Mutating a minibinder against a Bdellovibrio DOMON-like protein

The target is a DOMON-like domain-containing protein from Bdellovibrio, possibly a single domain of it.

Target sequence: MNLLQPFVRTPLTEQFKISSDLQRVSSEKIEITFQFSGPLHKIQWPDPLIIESRQDELWKTTCLEAFLGAGSEPKDSYIEINCSPNGNWNAYSFSSYREGMTPSAHITVRLKEKSIQDQNAVFKIELHSTQAIATACIGLTAVTEFTDGEKAYWALRHPKSTADFHDKNGWKT

Starting minibinder sequence: MTFTDEEYERVAEAAVLVAYNRDPNITKERLAVAALGIVAERLRKLQAGMDVREILRELQDEIH

Predicted starting complex, target first:
């Protein structure tokens, strides 16, 4: 498990620890785990759904994310996945740093397990692909919206003076 | 009121990311123009008395 760092340390963000890990199951199947500890009632959790669907802009509310690629240079292509705690999801392909964004035709994302309790939450996200997925370089990130309307941006590292999850200098190789 | 040099760099960096988020297929030429417009709008908010930290927070809220 890798501890995620908040972009800005505040009295609110210091009450939480968020960790994540990525495990390859096969060339076409990946599992990503997120663990939260702290006063989870202070996080704004999206409303539960009967049917999960593919949606854009999930990052505007509490959102779990991962970035996957074969290379760490700005010219290298990569995949972004988003998963809401309510099971809504998306996956995007980028041809280079923040460019050429298209919905991925090959990846689906499923929230396989979800547990939210007073002081602990666990989310297990399953990625399926019709093609082999490169994971030589990975980003693990989260957005938390708090009940007071503030947001925090969590990543392995924050290399810029702005929170930028697409910056591969914040990924793990 | 003006930004410090460091604040200009932070606002400019954030403005580029906002422009990317608004149009993920933007050309590099149009990216520069869009980012300059975003910086200009935020300079007007600063001159109107908005705190720099709030300006940066607004920009961050528009960045994916």
């Amino acid at each position: 498990m890798n501890l995620l760092q908040p972009f800005v340390r505040t009295p609110l963000t210091e009450q939480f620890k968020i960790s994540s890990d990525l495990q390859r199951v096969s060339s076409e199947k990946i599992e990503i785990t997120f663990q939260f500890s702290g006063p989870l009632h202070k996080i704004q959790w999206p409303d539960p759904l009967i049917i999960e669907s593919r949606q854009d802009e999930l990052w505007k509310t509490t959102c779990l994310e991962a970035f996957l690629g074969a290379g760490s240079e700005p010219k290298d292509s990569y995949i972004e996945i988003n998963c809401s705690p309510n099971g809504n999801w998306n996956a995007y392909s980028f041809s280079s740093y923040r460019e050429g964004m298209t919905p991925s035709a090959h990846i689906t994302v499923r929230l396989k397990e979800k547990s939210i309790q007073d002081q602990n939450a666990v989310f297990k996200i399953e990625l399926h692909s019709t093609q082999a997925i490169a994971t030589a370089c990975i980003g693990l990130t989260a957005v938390t919206e708090f009940t007071d309307g503030e947001k925090a941006y969590w990543a392995l590292r924050h290399p810029k003076s702005t929170a930028d999850f697409h910056d591969k200098n914040g990924w793990k190789t | 009121m003006t930004f410090t040099d460091e604040e200009y760099e932070r606002v400019a960096e954030a403005a580029v990311l906002v422009a990317y988020n608004r149009d993920p297929n933007i050309t590099k030429e149009r990216l520069a123009v869009a980012a300059l417009g975003i910086v200009a709008e935020r300079l007007r908010k600063l001159q109107a008395g908005m705190d720099v930290r709030e300006i940066l927070r607004e920009l961050q809220d528009e960045i994916h």

Every structure and outcome here comes from a model's prediction, and none from an experiment.

Can you tell me if the binder mutation L46H compromises binding? Prediction: yes, severely. The binder's L46 sits in helix 2 and has no lasting contact with the target, yet with histidine there the model cannot place the binder reliably. The contacts do not explain this, though the leucine may support the binder's own fold. The starting sequence remains the working design, against which the next trial is compared.

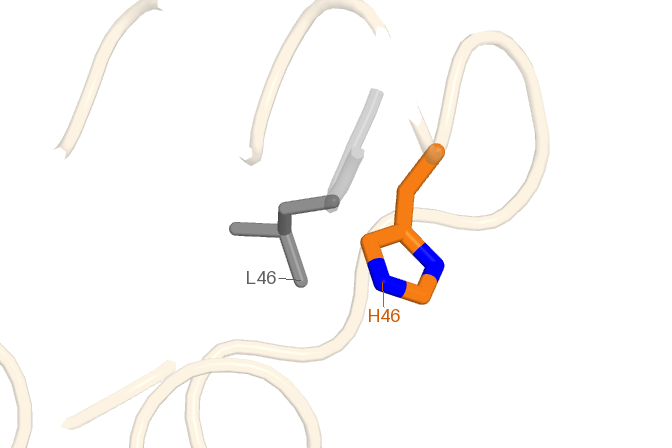
L46H, laid onto the earlier design's pose with no target residue close enough to draw; close-ups show old side chains in gray, new ones in orange and target residues in blue. Throughout, dashed lines are the polar contacts of just the one model drawn; only those that persist from model to model count as bonds in the text.

Does Y20W reduce the binder's affinity for the target? Prediction: yes, affinity seems to fall sharply. The binder's Y20, in helix 1, rests against the target's R98 and E99 and hydrogen-bonds to E99. With tryptophan, no dependable binding arrangement emerges. The new side chain is still aromatic, but it is bulkier and lacks the hydroxyl, so it probably fits this loop poorly. Tyrosine stays.

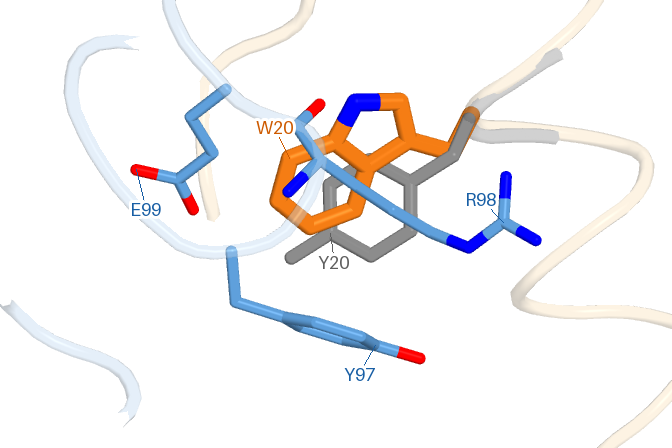
Y20W, laid onto the earlier design's pose, with the target's Y97, R98 and E99.

Would E13W/N25S be a step backward for this binder? Prediction: yes, a long one. The binder's E13, in helix 1, lies against the target's K160 and hydrogen-bonds to S161 and T162, while its loop residue N25 only grazes the target's G100 and M101. The variant's position on the target is uncertain. Replacing a hydrogen-bonding carboxylate with a large ring is the likelier cause, but the mutations come together and cannot be judged separately. Neither is kept.

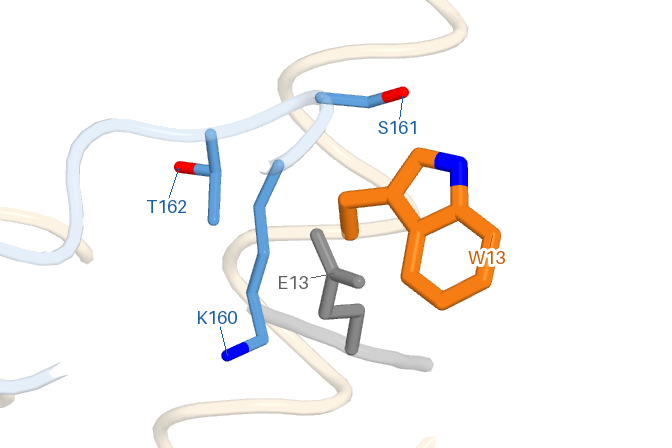
E13W with the target's K160, S161 and T162.

Would Y20R/P24L be a gain or a loss for binding to the target? Prediction: a heavy loss. The binder gives up both the tyrosine beside the target's R98 and E99 and the loop proline that leans on the target's M101, and the model finds no convincing complex. Arginine might be repelled by R98, and leucine might loosen a loop that proline stiffens. Either could be responsible, and both are dropped.

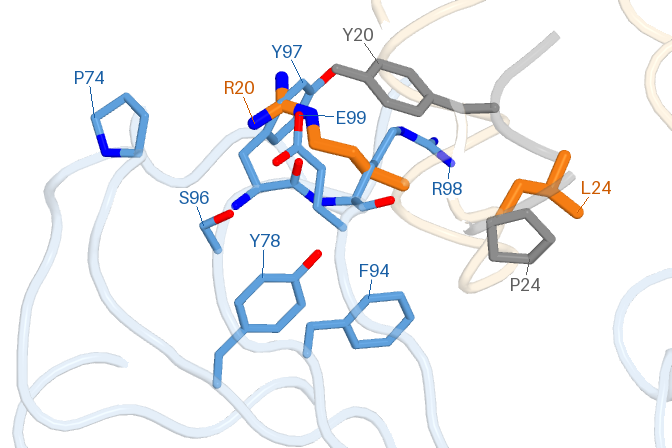
Y20R/P24L, laid onto the earlier design's pose, with target residues including Y97, R98 and E99.

Can you tell me if D51T compromises binding? Prediction: it doesn't; it strengthens it. Binder position 51 is in a loop, and neither aspartate nor threonine keeps up any contact with the target, so the contacts offer no explanation. Removing a negative charge or altering the loop's preferred shape could help indirectly. D51T enters the working design.

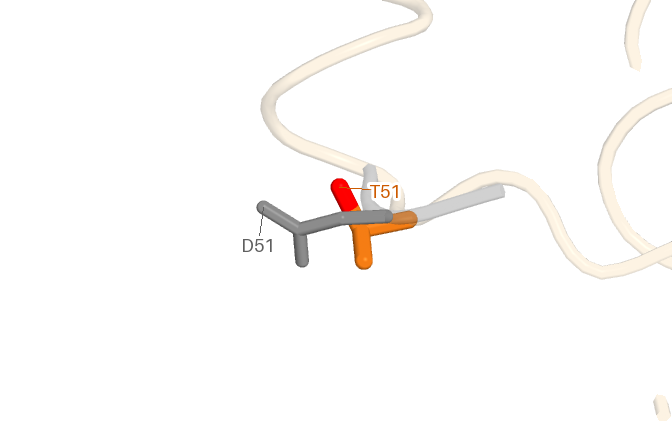
D51T, with no target residue near enough to be drawn.

Does E62R reduce the binder's affinity for the target? Prediction: yes, it seems to drop steeply. The binder's E62, in helix 3, only brushes the target's W59, but the arginine variant cannot be placed with any confidence. So light a contact hardly accounts for the result. Reversing the charge may disturb the end of the helix or its approach to the target. Glutamate stays.

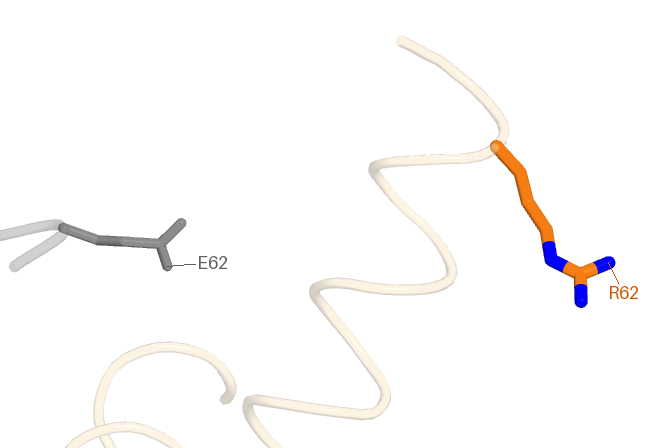
E62R, laid onto the earlier design's pose, with no target residue near enough to be drawn.

Would R57D be a step backward for this binder? Prediction: yes, binding worsens greatly. The binder's R57, in helix 3, forms a salt bridge with the target's E150, and with aspartate the modelled complex becomes unreliable. A long, positive side chain gives way to a short, negative one, which plausibly turns attraction into repulsion. The working design keeps R57.

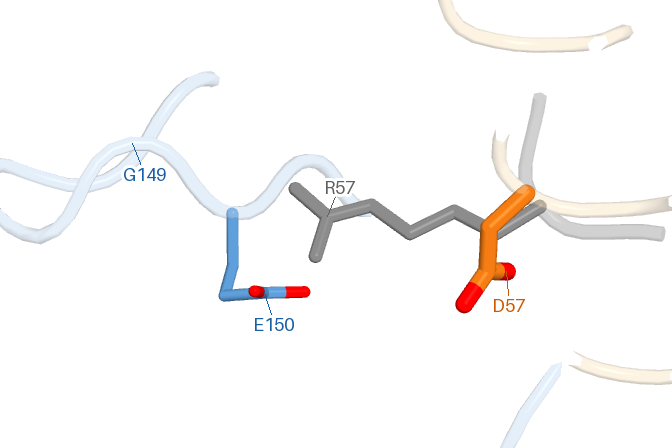
R57D, laid onto the earlier design's pose, with the target's G149 and E150.

Would E13D be a gain or a loss for binding to the target? Prediction: a loss. The binder's E13 lies along the target's K160 and hydrogen-bonds to both the backbone and the side chains of S161 and T162. D13 manages only a faint touch on S161. The charge is unchanged, but aspartate is one methylene shorter, which suggests that reach matters here. The mutation is set aside.

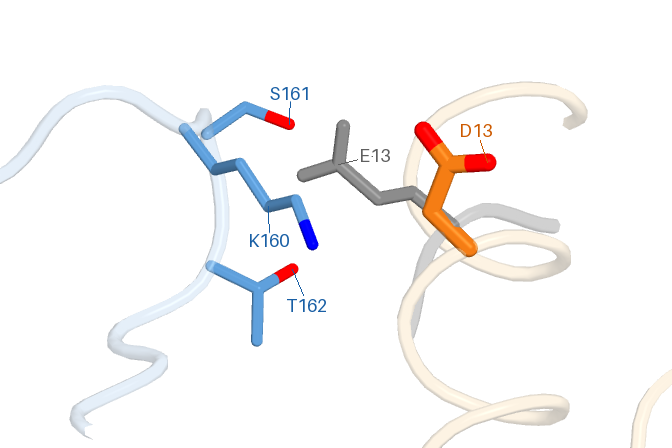
E13D with the target's K160, S161 and T162.

Can you tell me if R10Q/Y20H compromises binding? Prediction: yes, badly. In the working design, the binder's R10 in helix 1 just skims the target's S161 and T162, while its Y20 still engages the target's R98 and E99. The double mutant has no trustworthy placement. Histidine may be too short to reproduce tyrosine's hydrogen bond, but the loss of arginine's charge could also contribute. Neither mutation is carried forward.

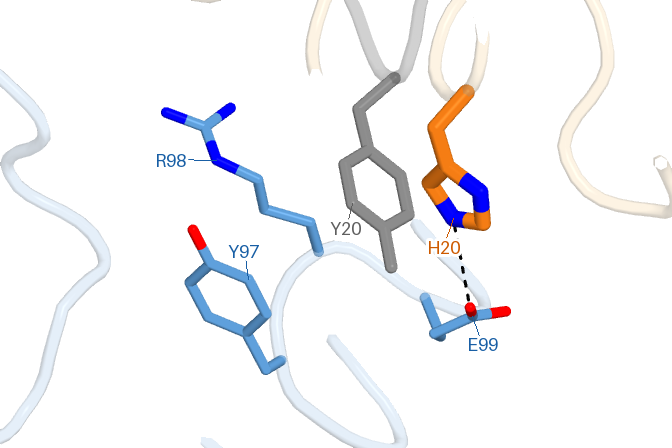
Y20H with the target's Y97, R98 and E99.

Does Y20I reduce the binder's affinity for the target? Prediction: yes, affinity seems to decrease. Isoleucine still meets the target's R98 but loses tyrosine's packing and hydrogen bond with E99. Elsewhere, the binder's K28 loses a salt bridge to that same E99, and its H64 loses a hydrogen bond to the target's W59. A hydrophobic side chain apparently does only part of the job, whereas tyrosine offers both a flat ring and a well-placed hydroxyl. Y20 stays.

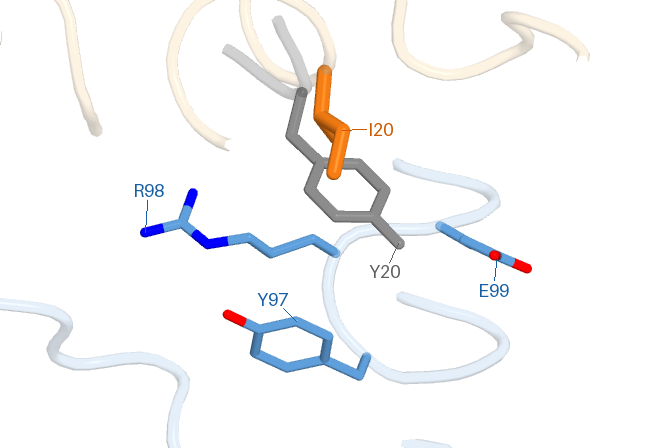
Y20I with the target's Y97, R98 and E99.

Would N25Q/L43R be a step backward for this binder? Prediction: no, a step forward. The binder's Q25 grazes the target's G100 and M101 much as asparagine does, and position 43, in helix 2, has no lasting target contact before or after. The changes appear elsewhere: the binder's D61 gains a salt bridge with the target's K151, its H64 settles against the target's Y92, and its N21 stops packing against the target's W59. The binder may sit a little differently, though this trial cannot say which mutation is responsible. Both join the working design.

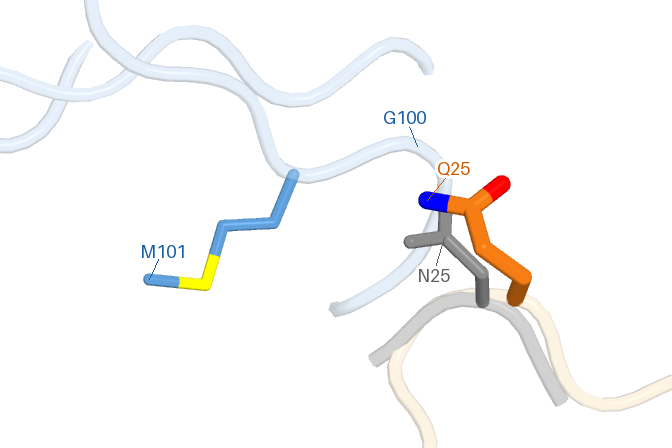
N25Q with the target's G100 and M101.

Would the reversal Q25N be a gain or a loss for binding to the target? Prediction: a loss. Either amide makes only glancing contact with the target's G100 and M101. With asparagine back, however, the binder's D61 loses its salt bridge to the target's K151, and its H64 loses contact with the target's Y92. Because R43 is still present, this suggests that glutamine contributes to the preceding gain, perhaps by shifting how the binder sits. Q25 is retained.

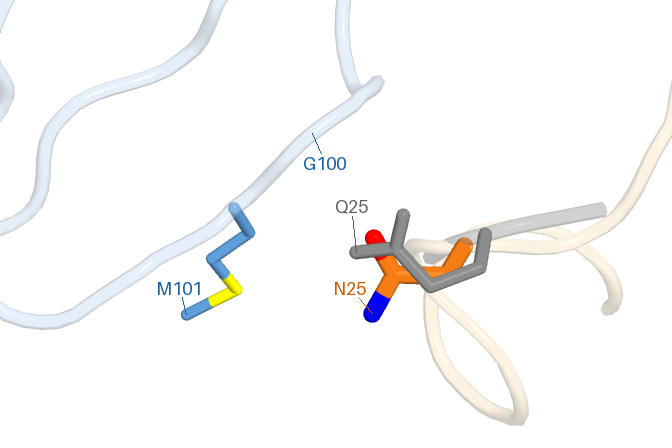
Q25N with the target's G100 and M101.

Can you tell me if N21S compromises binding? Prediction: it doesn't; binding improves. In helix 1, the binder's N21 lightly touches the target's W59, whereas the smaller S21 lightly touches R98. The binder's Y20 no longer packs against the target's Y97 and E99, and the salt bridge from its D61 to the target's K151 disappears. These losses do not explain an improvement, although a smaller residue might ease crowding. N21S joins the working design, in which Q25 now hydrogen-bonds to the backbone of the target's M101.

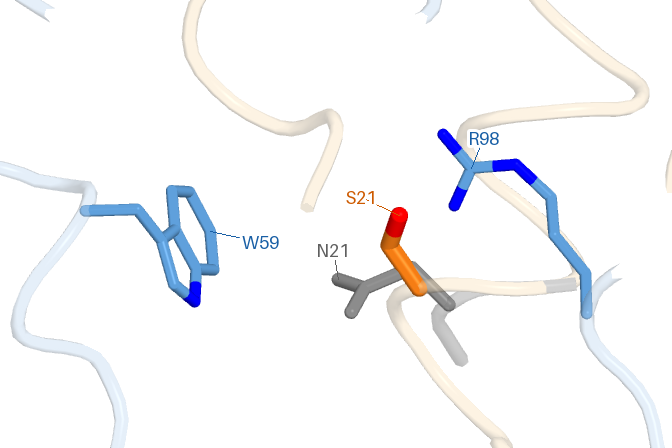
N21S with the target's W59 and R98.

Does Q25N/R42A reduce the binder's affinity for the target? Prediction: no, affinity seems steady. The binder's Q25 gives up its hydrogen bond to the target's M101 backbone, leaving N25 in slight contact with G100 and M101. Position 42, in helix 2, has no persistent target contact as arginine or alanine. The hydrogen bond may be worth little, or the mutations may offset each other. The working design is unchanged.

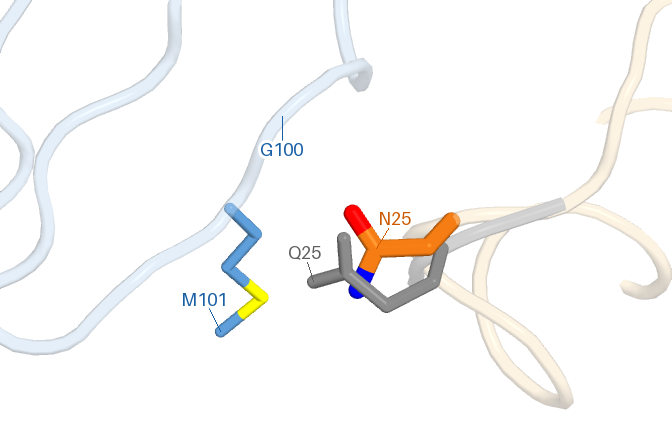
Q25N with the target's G100 and M101.

Would Q25N alone now be a step backward for this binder? Prediction: no, more like standing still. This time the binder's N25 makes the same hydrogen bond to the target's M101 backbone as Q25 does. The same mutation costs predicted binding when the binder has N21, so with S21 either amide appears to serve. A residue's value can depend on its neighbors. With nothing gained, Q25 stays.

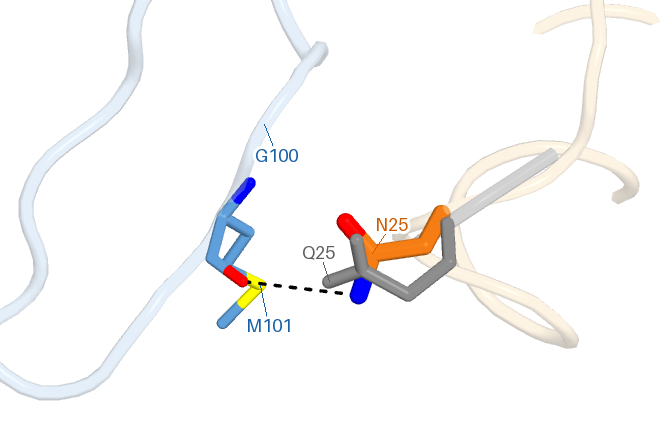
Q25N with the target's G100 and M101.

Would H64D be a gain or a loss for binding to the target? Prediction: a large loss. H64, the binder's C-terminal residue, nestles against the target's W59, E80 and M101, hydrogen-bonds to E80, and uses its backbone to hydrogen-bond to R98. Aspartate keeps the W59 contact and the backbone bond but loses E80 and M101. The binder's L17 also parts from the target's R98. New contacts from the binder's E13 to the target's S161, and from its Y20 to E99, do not compensate. A carboxylate probably suits this site poorly because it lacks a ring and faces the acidic E80. Histidine stays.

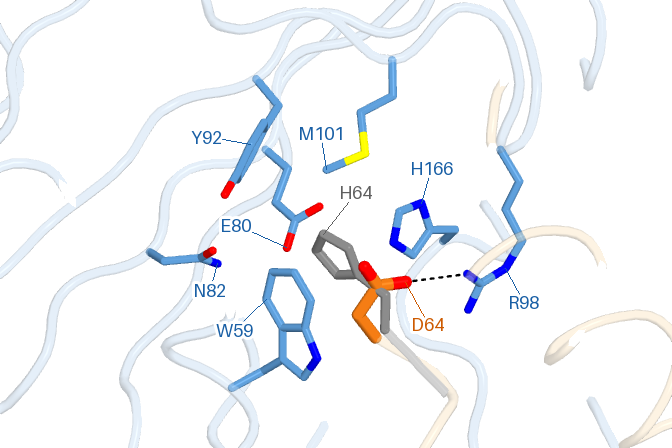
H64D with the target's W59, E80, N82, Y92, R98, M101 and H166.

Can you tell me if E13Q compromises binding? Prediction: yes, binding is compromised. The binder's Q13 preserves glutamate's contacts with the target's K160, S161 and T162, and even adds a hydrogen bond to the S161 side chain. The contacts alone therefore do not explain the decline, but the missing negative charge near K160 might. Taken with E13D, this suggests that the position needs both length and charge. E13 stays.

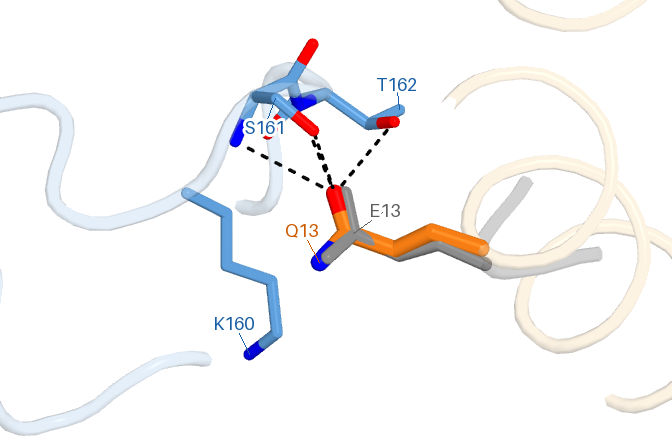
E13Q with the target's K160, S161 and T162.

Does L17A reduce the binder's affinity for the target? Prediction: yes, it seems to fall a long way. The binder's L17, in helix 1, fits against the target's R98, T162 and D164, and with alanine the model no longer settles on a credible complex. Even charged and polar residues offer carbon surfaces for packing, and a methyl group is probably too small to span these two target loops. Leucine stays.

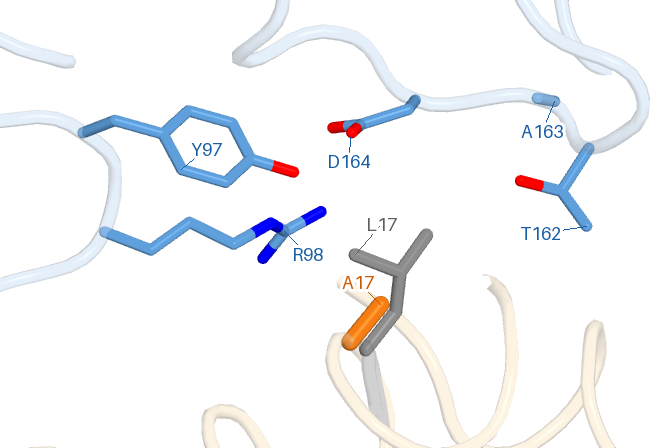
L17A with the target's Y97, R98, T162, A163 and D164.

The best design overall carries N21S/N25Q/L43R/D51T. It is predicted to bind far better than the starting sequence, and its interface is modelled with confidence.

Final sequence: MTFTDEEYERVAEAAVLVAYSRDPQITKERLAVAALGIVAERRRKLQAGMTVREILRELQDEIH

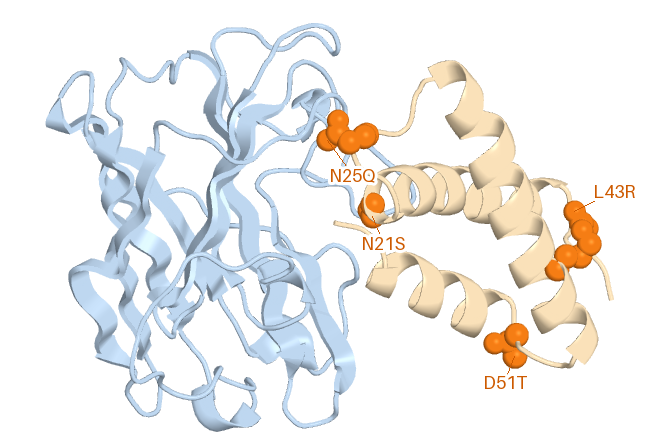
The whole final complex, with the target in pale blue, the binder in pale orange and the side chains that differ from the start as orange spheres.

So what does this target want from a binder? On helix 1, the predictions favor a long, acidic E13 for the target's loop from K160 to T162, a bulky hydrophobic L17 against R98, T162 and D164, and Y20, with its ring on R98 and a hydrogen bond to E99. A small serine is preferred to asparagine at binder position 21. In the following loop, the binder's P24 and Q25 meet the target's M101, and asparagine serves about equally well at 25 once S21 is present.

At the binder's other end, the predictions favor a positive R57 opposite the target's E150, and H64 against the target's W59, E80 and M101. The binder's Q60 contacts the target's Y153 and A163, and its D61 hydrogen-bonds to Y153, though neither is varied here. Away from the interface, T51 is favored for unclear reasons, while R43 comes along without any separate evidence of benefit.

The predictions argue against shortening or neutralizing the binder's E13, shrinking L17 to alanine, swapping Y20 for tryptophan or isoleucine, and placing aspartate at 57 or 64. They also disfavor histidine at 46 and arginine at 62, so a position with little or no target contact is not necessarily free to change.